The target was a DUF4157 domain-containing protein from Bacteroidota: MIVIVNKYFMRKGFAGITLWPFVILRNKGLKQDPVFLNHERIHYKQQAELLVIPFYIWYFLEFILKYAFYKDPYLTYRNLSFEREAYSHERDLAYCSKRKLWSFTRFLSRKA

The starting binder was an antibody Fv: VH: QVQLQESGPGLVKPSETLSLTCTVSGFSLRINSYHWVRQAPGKGLEWLGVIFALGYTNYNTPFTSRLTISVDTSKNQFSLKLSSVTAADTAVYYCARRDEDENMHWGQGTLVTVSS VL: EIVLTQSPDFQSVTPKEKVTITCRASQSVEKYLHWYQQKPDQSPKLLIKHATQSLSGIPSRFSGSGSGTDFTLTINSLEAEDAATYYCQQTFKLPNTFGQGTKLEIK

This is the structural model for those sequences.
């Protein structure tokens, strides 16, 4: 995982994004936040196991399907399987070392 | 636009716990970091610690055993507790926020006096 | 822990003169060094971030230079209102330490 600090890559208000094999952070301070980095590291693992492009296709399709139910972009985002996995485990800094393949599928139901 | 306001008792007895709260307007949890800095009368600035938006803390070495920083997202507040205070802990206490562009926004400061 | 040492501790300066304040770090902080101005009974005010970047609203007479371990704050033509204490701070590593301060007075 290659961590890059670059504020010009993203809009104001966005802190970071995972674009395998890179994690791009807005500022140096975020590199010092291990919980924030761990959240992005979980996305790094998700993208790698789905061979990157299929991850984005799945992410988009899951968003469309769950948006029909939640009818709110933020609620839909927080309930995507990928995001639910990441938010559920971001404080466990050892999670990625013990994470099994396809762990995000445990979060596919709307309330697992 | 971002405003920070310290609040808490101005007088604390020795050996007790100093407790301060910082209320932040325009609170954003994931992007910013929240800091406590103090300044003893006639002395320089002393960085005490930080709480990152997701609750991870880091404290300056002399304070690791006595200092607790916490956040209450429902109230847009973060707090400082310093245990076992002495007269040496008498200072103006500032809360501060480092934003996404690494600008630093300071509260007005509150004087806390440790006296019997 | 990264120690920041400022020089001088105190300086009395005639108006309109050039003033330089130095900050030396115990190890490289790259460009993550910031300068603050603090007037009596006020909160610190950020003047320069990332060693050289002046904030909006800061008089052009203030400038910063340096990288790595040696940094300088320069006031090209000192004004009476610039009488204050100046601090450097590093944010390269936690803890984000401050220098001990440099007090400027006007003769």
């Amino acid at each position: 995982m290659i961590v890059i600090v670059n504020k010009y890559f993203m809009r104001k208000g966005f802190a970071g994004i995972t674009l395998w094999p890179f994690v791009i952070l807005r500022n140096k301070g975020l590199k010092q936040d291990p919980v924030f980095l761990n959240h992005e590291r979980i996305h790094y693992k998700q993208q790698a196991e789905l061979l990157v492009i299929p991850f984005y296709i799945w992410y988009f399709l899951e968003f469309i399907l769950k948006y029909a139910f939640y009818k709110d972009p933020y609620l839909t985002y927080r309930n995507l399987s990928f995001e639910r996995e990441a938010y559920s485990h971001e404080r466990d800094l050892a999670y990625c070392s013990k994470r099994k393949l396809w762990s995000f599928t445990r979060f596919l139901s709307r309330k697992a | 636009q971002v405003q920070l306001q310290e609040s808490g008792p101005g007088l604390v007895k020795p050996s007790e716990t100093l407790s301060l709260t910082c209320t932040v307007s325009g609170f954003s949890l994931r992007i910013n970091s929240y800091h406590w800095v103090r300044q003893a009368p006639g002395k320089g600035l002393e960085w005490l610690g930080v709480i990152f938006a997701l609750g991870y803390t880091n404290y300056n070495t002399p304070f690791t055993s006595r200092l607790t920083i916490s956040v209450d997202t429902s109230k847009n507040q973060f707090s400082l507790k310093l245990s076992s205070v002495t007269a040496a802990d008498t200072a103006v206490y500032y809360c501060a926020r480092r934003d996404e562009d690494e600008n630093m926004h300071w509260g007005q400061g509150t004087l806390v006096t440790v006296s019997s | 822990e990264i120690v920041l040492t400022q020089s001088p501790d105190f300086q009395s300066v005639t108006p309109k003169e050039k003033v330089t304040i130095t900050c030396r770090a115990s190890q490289s902080v790259e460009k993550y060094l910031h300068w603050y101005q603090q007037k009596p009974d006020q909160s610190p005010k950020l003047l320069i971030k990332h060693a050289t970047q002046s904030l909006s609203g800061i008089p052009s007479r203030f400038s910063g230079s340096g990288s790595g371990t040696d940094f300088t704050l320069t006031i090209n033509s000192l004004e009476a209102e610039d009488a204050a204490t100046y601090y450097c701070q590093q944010t390269f590593k936690l803890p984000n330490t401050f220098g001990q301060g440099t007090k400027l007075e006007i003769k």

Heavy- and light-chain residues carry the prefixes H: and L:, and target residues have none. Numbering runs sequentially along each chain, without an antibody scheme.

The site centred on target residues R26 to F36, a largely helical stretch, together with the K12 to A15 loop and a patch formed by Y87, E90 and R91. In the starting design, acidic H:E100 and H:D101 faced basic K12 and R26, while H:R30 paired with E90. CDR-H2 lay along Q32 to V35, and the light chain met K28 and Q32.

All structures and outcomes here came from a prediction model, and none was measured in an experiment. Each trial was built on and compared with the template, the best design up to that point.

## Trial 1: H:101

With D to Q at position H:101, predicted affinity fell. The aspartate in CDR-H3 had formed salt bridges with K12 and R26, and the model could not place the variant reliably. Glutamine has no negative charge, which probably made it a poorer partner for this basic pair. The starting design stayed the template.

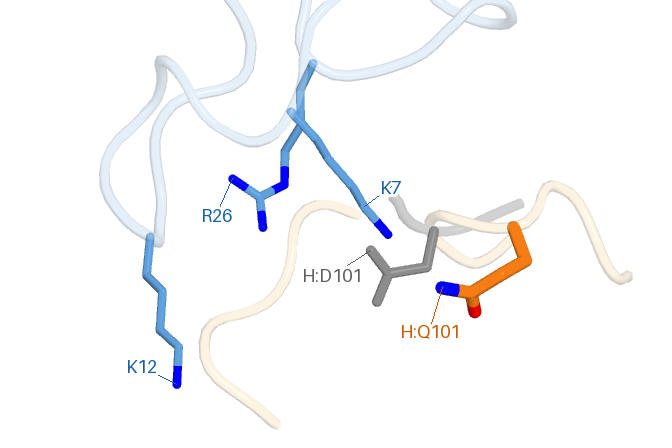
D to Q at position H:101, with the old side chain in gray, the new one in orange and target residues K7, K12 and R26 in blue. Here and below, any dashes link polar atoms that lie close in one sampled model; the description keeps to bonds found in a majority of the models.

## Trial 2: H:31 and H:54

The variant with I to L at position H:31 and L to E at position H:54 was predicted to bind worse and was dropped. H:I31 had rested against G13 and A15, while H:L54 touched V35 and made a backbone hydrogen bond to R91. No dependable complex emerged. A charge may have suited the surroundings of V35 poorly, but either mutation could have been responsible.

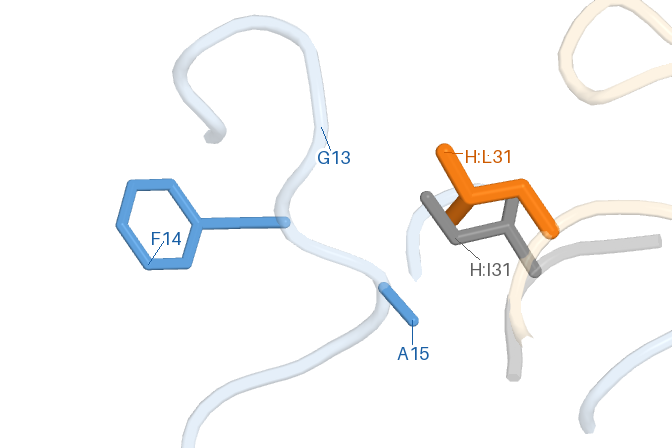
I to L at position H:31, beside G13, F14 and A15.

## Trial 3: H:52 and H:102

Combining F to Q at position H:52 with E to N at position H:102 lowered predicted affinity. The H:F52 ring had covered Q32 and D33, and H:E102 had leaned on N27. Losing the broad aromatic surface may have mattered, though the variant's placement was too uncertain to tell. Neither mutation was kept.

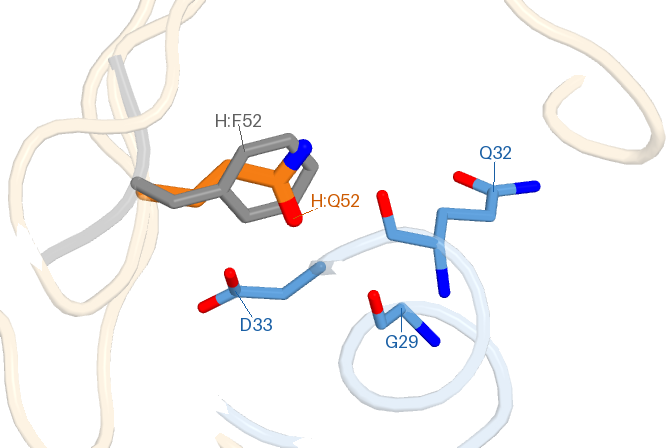
F to Q at position H:52, with the variant overlaid on the earlier pose near G29, Q32 and D33.

## Trial 4: H:102 and L:91

E to Y at position H:102 and T to D at position L:91 made binding less likely, by the model, and the template stood. H:E102 had contacted N27, and L:T91 had made a backbone hydrogen bond to Q32. Without a trustworthy structure for the variant, the loss could not be traced to either mutation.

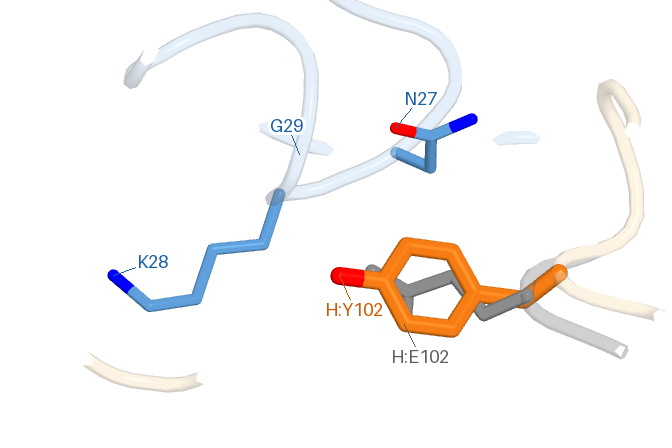
E to Y at position H:102, beside N27, K28 and G29.

## Trial 5: H:31 and L:92

After I to A at position H:31 and F to N at position L:92, predicted affinity rose sharply. In CDR-H1, the smaller alanine touched target residue L30 in place of G13 and A15. In CDR-L3, asparagine replaced ring packing against K28 with a hydrogen bond and kept the backbone bond to Q32. H:E102 also gained a hydrogen bond to the K28 backbone.

Less bulk and a polar partner for lysine plausibly improved the fit, though their shares could not be separated. Both mutations entered the template.

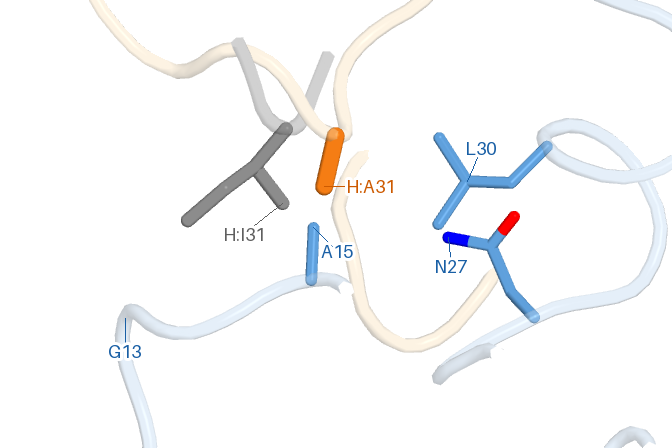
I to A at position H:31, among target residues G13, A15, N27 and L30.

## Trial 6: H:55 and H:99

G to N at position H:55, paired with D to N at position H:99, sent predicted affinity down steeply. The original residues had only grazed R91 and N27, respectively, yet the model found no convincing arrangement for the variant. Such light contacts did not explain the loss; perhaps the glycine or aspartate supported its loop's shape. Both mutations were discarded.

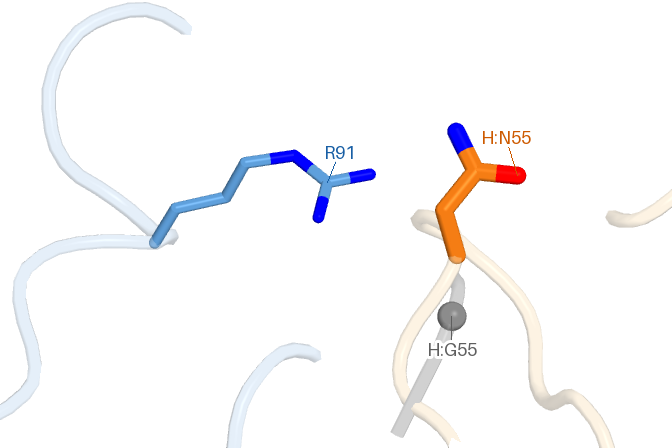
G to N at position H:55, near R91.

## Trial 7: H:29

With L to N at position H:29, the design was predicted to bind better. Neither residue contacted the target consistently, but the neighbours gained: H:R30 hydrogen-bonded to Y87, and H:A31 settled against A15 and made a backbone hydrogen bond to N27. This suggested an indirect effect through the shape of CDR-H1. The variant became the template.

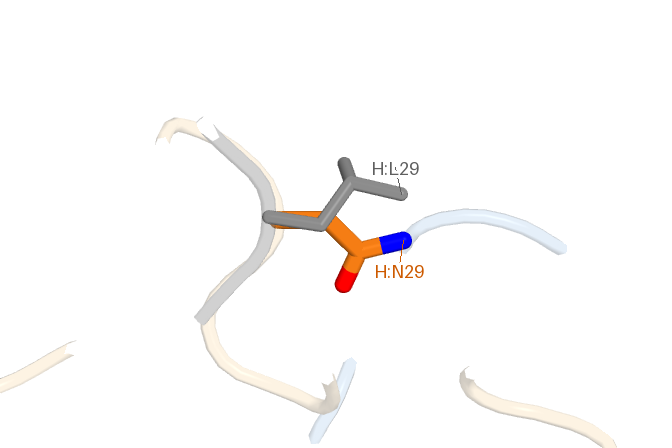
L to N at position H:29, with no target residue close enough to draw.

## Trial 8: H:54 and L:91

L to I at position H:54 and T to R at position L:91 reduced predicted affinity and were set aside. Isoleucine still touched V35 but lacked the F36 contact that leucine made in the template. The backbone bonds to R91 and Q32 survived, while H:R30 lost its hydrogen bond to Y87. Thinner packing or the bulky new arginine could have been the cause.

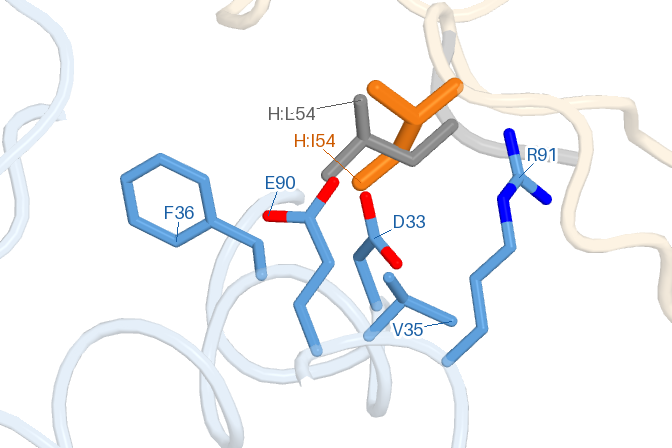
L to I at position H:54, beside D33, V35, F36, E90 and R91.

## Trial 9: H:56 and L:32

The design carrying Y to R at position H:56 and Y to E at position L:32 was predicted to bind far worse, so both tyrosines stayed. The replacements kept their respective contacts with P34 and K28, and arginine also reached V35. H:E102 even gained a hydrogen bond to the G29 backbone, and L:E30 a salt bridge with K28.

However, CDR-H1 lost its bonds to Y87 and N27 and its packing against A15. Those losses, or the missing aromatic rings, apparently outweighed the gains.

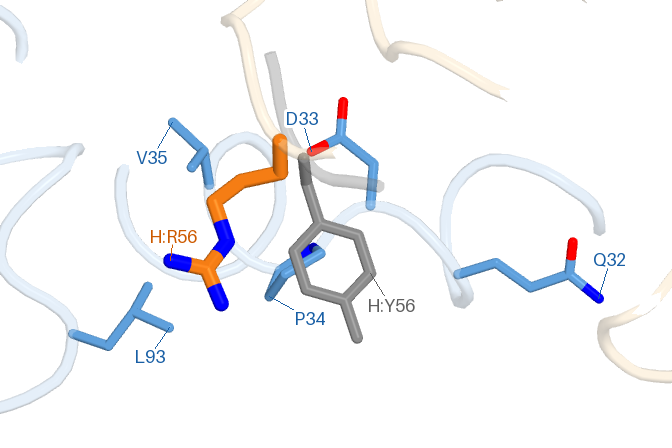
Y to R at position H:56, near Q32, D33, P34 and V35.

## Trial 10: H:52 and L:96

Following F to I at position H:52 and N to E at position L:96, predicted affinity fell sharply. H:F52 had lain across Q32 and D33, whereas L:N96 had just brushed Q32. The variant could not be positioned with confidence, leaving the lost ring and the added charge both plausible causes. The template was unchanged.

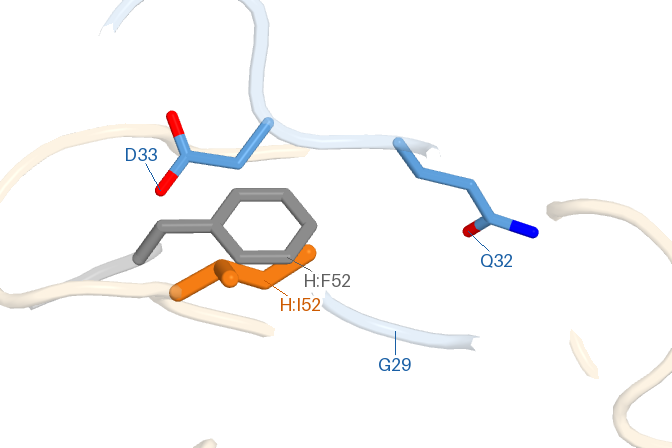
F to I at position H:52, beside G29, Q32 and D33.

## Trial 11: H:52 and H:102

F to Y at position H:52 with E to Q at position H:102 left the design less likely to bind, by the model. Tyrosine kept the Q32 and D33 contacts, touched G29 and hydrogen-bonded to its backbone. Glutamine stayed against N27 but lost the bond to the K28 backbone. That loss, or the cost of burying a hydroxyl, may have exceeded any gain. Neither mutation went forward.

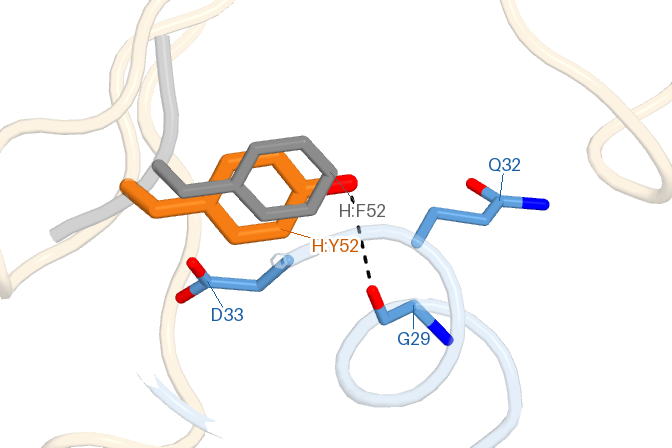
F to Y at position H:52, beside G29, Q32 and D33.

## Trial 12: H:30 and H:56

R to S at position H:30 and Y to L at position H:56 brought a large fall in predicted affinity and were rejected. H:R30 had pressed against F36, hydrogen-bonded to Y87 and formed a salt bridge with E90, while H:Y56 had covered P34. No reliable complex was predicted. Serine was probably too short to replace arginine, though the lost ring may also have contributed.

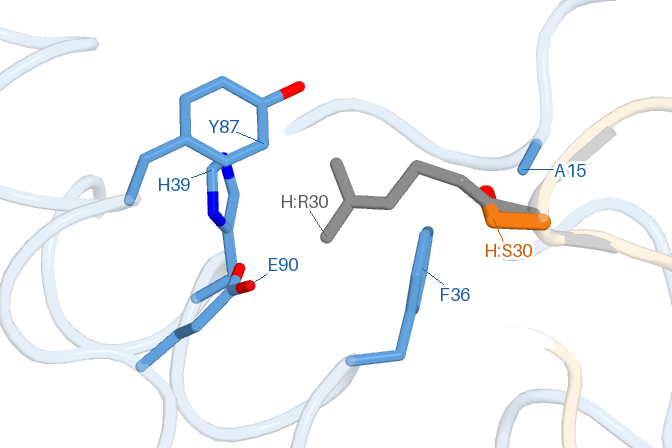
R to S at position H:30, among A15, F36, H39, Y87 and E90.

## Trial 13: H:54 and H:102

With L to T at position H:54 and E to Y at position H:102, predicted affinity rose, and both joined the template. Threonine retained the V35, F36 and R91 contacts and added packing and a hydrogen bond with D33. Its methyl and hydroxyl groups seemed suited to this partly greasy, partly acidic patch.

Tyrosine stayed on N27, extended over G29 and bonded to the backbone of G29 instead of K28. Nearby, H:F52 reached G29 and H:Y56 reached D33, while H:R30 traded its Y87 hydrogen bond for packing. The same tyrosine had been part of a losing pair in trial 4, so the partner mutation or the template probably mattered.

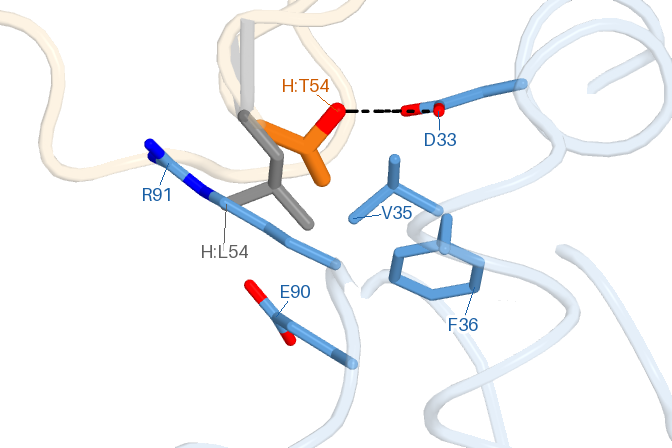
L to T at position H:54, beside D33, V35, F36, E90 and R91.

## Trial 14: H:54

On its own, T to D at position H:54 made predicted binding far worse. The binder shifted, and aspartate paired with R110 instead of meeting D33, V35, F36 and R91. H:R30 lost its packing against Y87, and H:Y102 lost G29. Repulsion from acidic D33, and perhaps E90, was a likely cause. Threonine was retained.

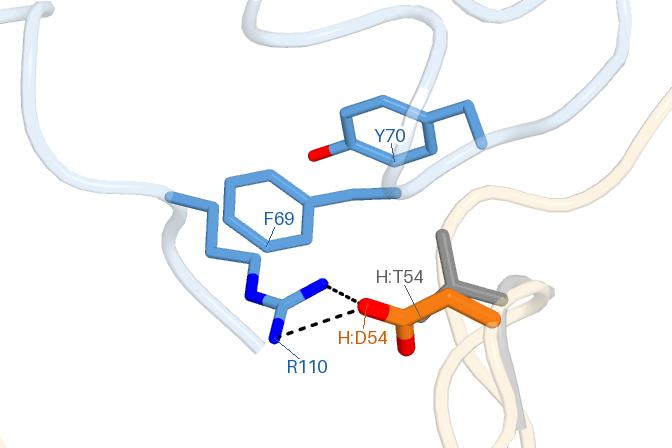
T to D at position H:54, with the old binder overlaid on the new pose near F69, Y70 and R110.

## Trial 15: L:54 and L:92

S to L at position L:54 and N to D at position L:92 left predicted affinity about the same. Position L:54, in CDR-L2, had no lasting target contact either way. Aspartate turned the K28 hydrogen bond into a salt bridge and kept the backbone bond to Q32, suggesting that the lysine accepted either partner. The template stayed as it was.

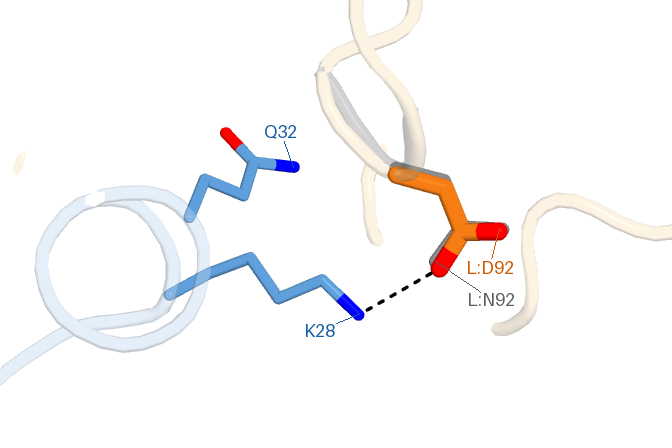
N to D at position L:92, beside K28 and Q32.

## Trial 16: H:31 and H:54

The variant with A to G at position H:31 and T to S at position H:54 was predicted to bind about equally well and was not adopted. The smaller residues gave up packing against A15, D33 and F36, and H:R30 lost its E90 salt bridge. The hydrogen bonds to N27, D33 and R91 persisted and may have been enough to maintain the fit.

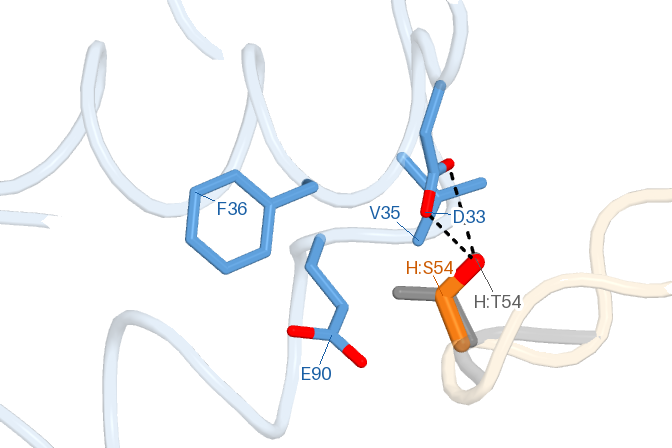
T to S at position H:54, beside D33, V35, F36 and E90.

## Trial 17: H:30 and H:102

R to L at position H:30 and Y to N at position H:102 made binding far less likely, by the model. Leucine touched G13 in place of F36, Y87 and E90, and asparagine held neither N27 nor G29. H:A31 lost A15 and N27, and H:F52 lost G29. A new salt bridge between L:E30 and K28 apparently could not offset the removal of two large contacting side chains. Neither mutation was kept.

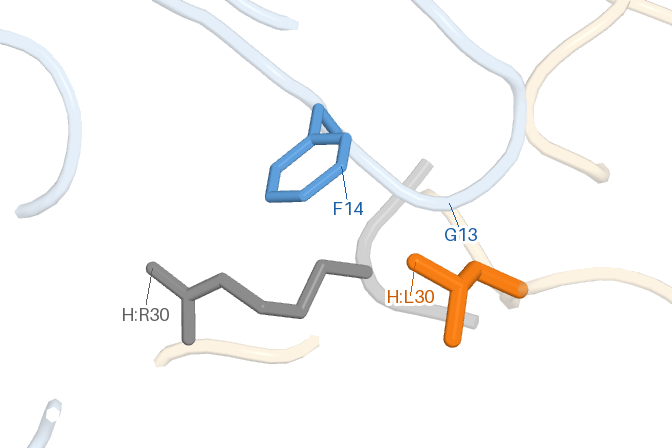
R to L at position H:30, with the old binder overlaid on the new pose near G13 and F14.

## What the predictions favored

The best design in the series came from trial 13 and was predicted to bind far better than the start. It differed by carrying H:N29, H:A31, H:T54, H:Y102 and L:N92, and its interface was modelled with confidence.

Its sequence was: VH: QVQLQESGPGLVKPSETLSLTCTVSGFSNRANSYHWVRQAPGKGLEWLGVIFATGYTNYNTPFTSRLTISVDTSKNQFSLKLSSVTAADTAVYYCARRDEDYNMHWGQGTLVTVSS VL: EIVLTQSPDFQSVTPKEKVTITCRASQSVEKYLHWYQQKPDQSPKLLIKHATQSLSGIPSRFSGSGSGTDFTLTINSLEAEDAATYYCQQTNKLPNTFGQGTKLEIK

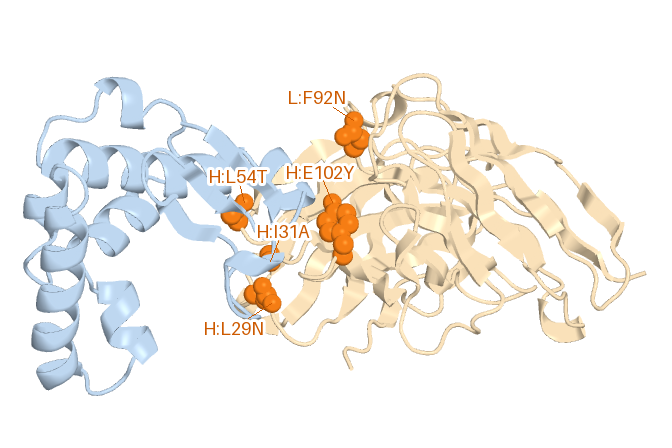
The whole final complex, with the target in pale blue, the binder in pale orange and side chains that differ from the start as orange spheres.

The predictions favored acidic residues at H:100 and H:101 facing K12 and R26, and a long arginine at H:30 reaching F36, Y87 and E90. Aromatic rings at H:52, H:56, H:102 and L:32 covered the stretch from N27 to V35, although the evidence for these rings and the arginine came from paired mutations.

Elsewhere, the model preferred compact residues: alanine or glycine at H:31, threonine or serine at H:54 to hydrogen-bond with D33, and asparagine or aspartate at L:92 to meet K28. L:T91 and L:L94 helped hold Q32, and asparagine at H:29 appeared to support CDR-H1 indirectly.

The clearest things to avoid, each tested alone, were aspartate at H:54 and neutral glutamine in place of H:D101. Predicted affinity also fell in every pair that replaced H:R30, H:F52, H:Y56 or L:T91, and when H:G55 and H:D99 changed together despite their scant contact with the target.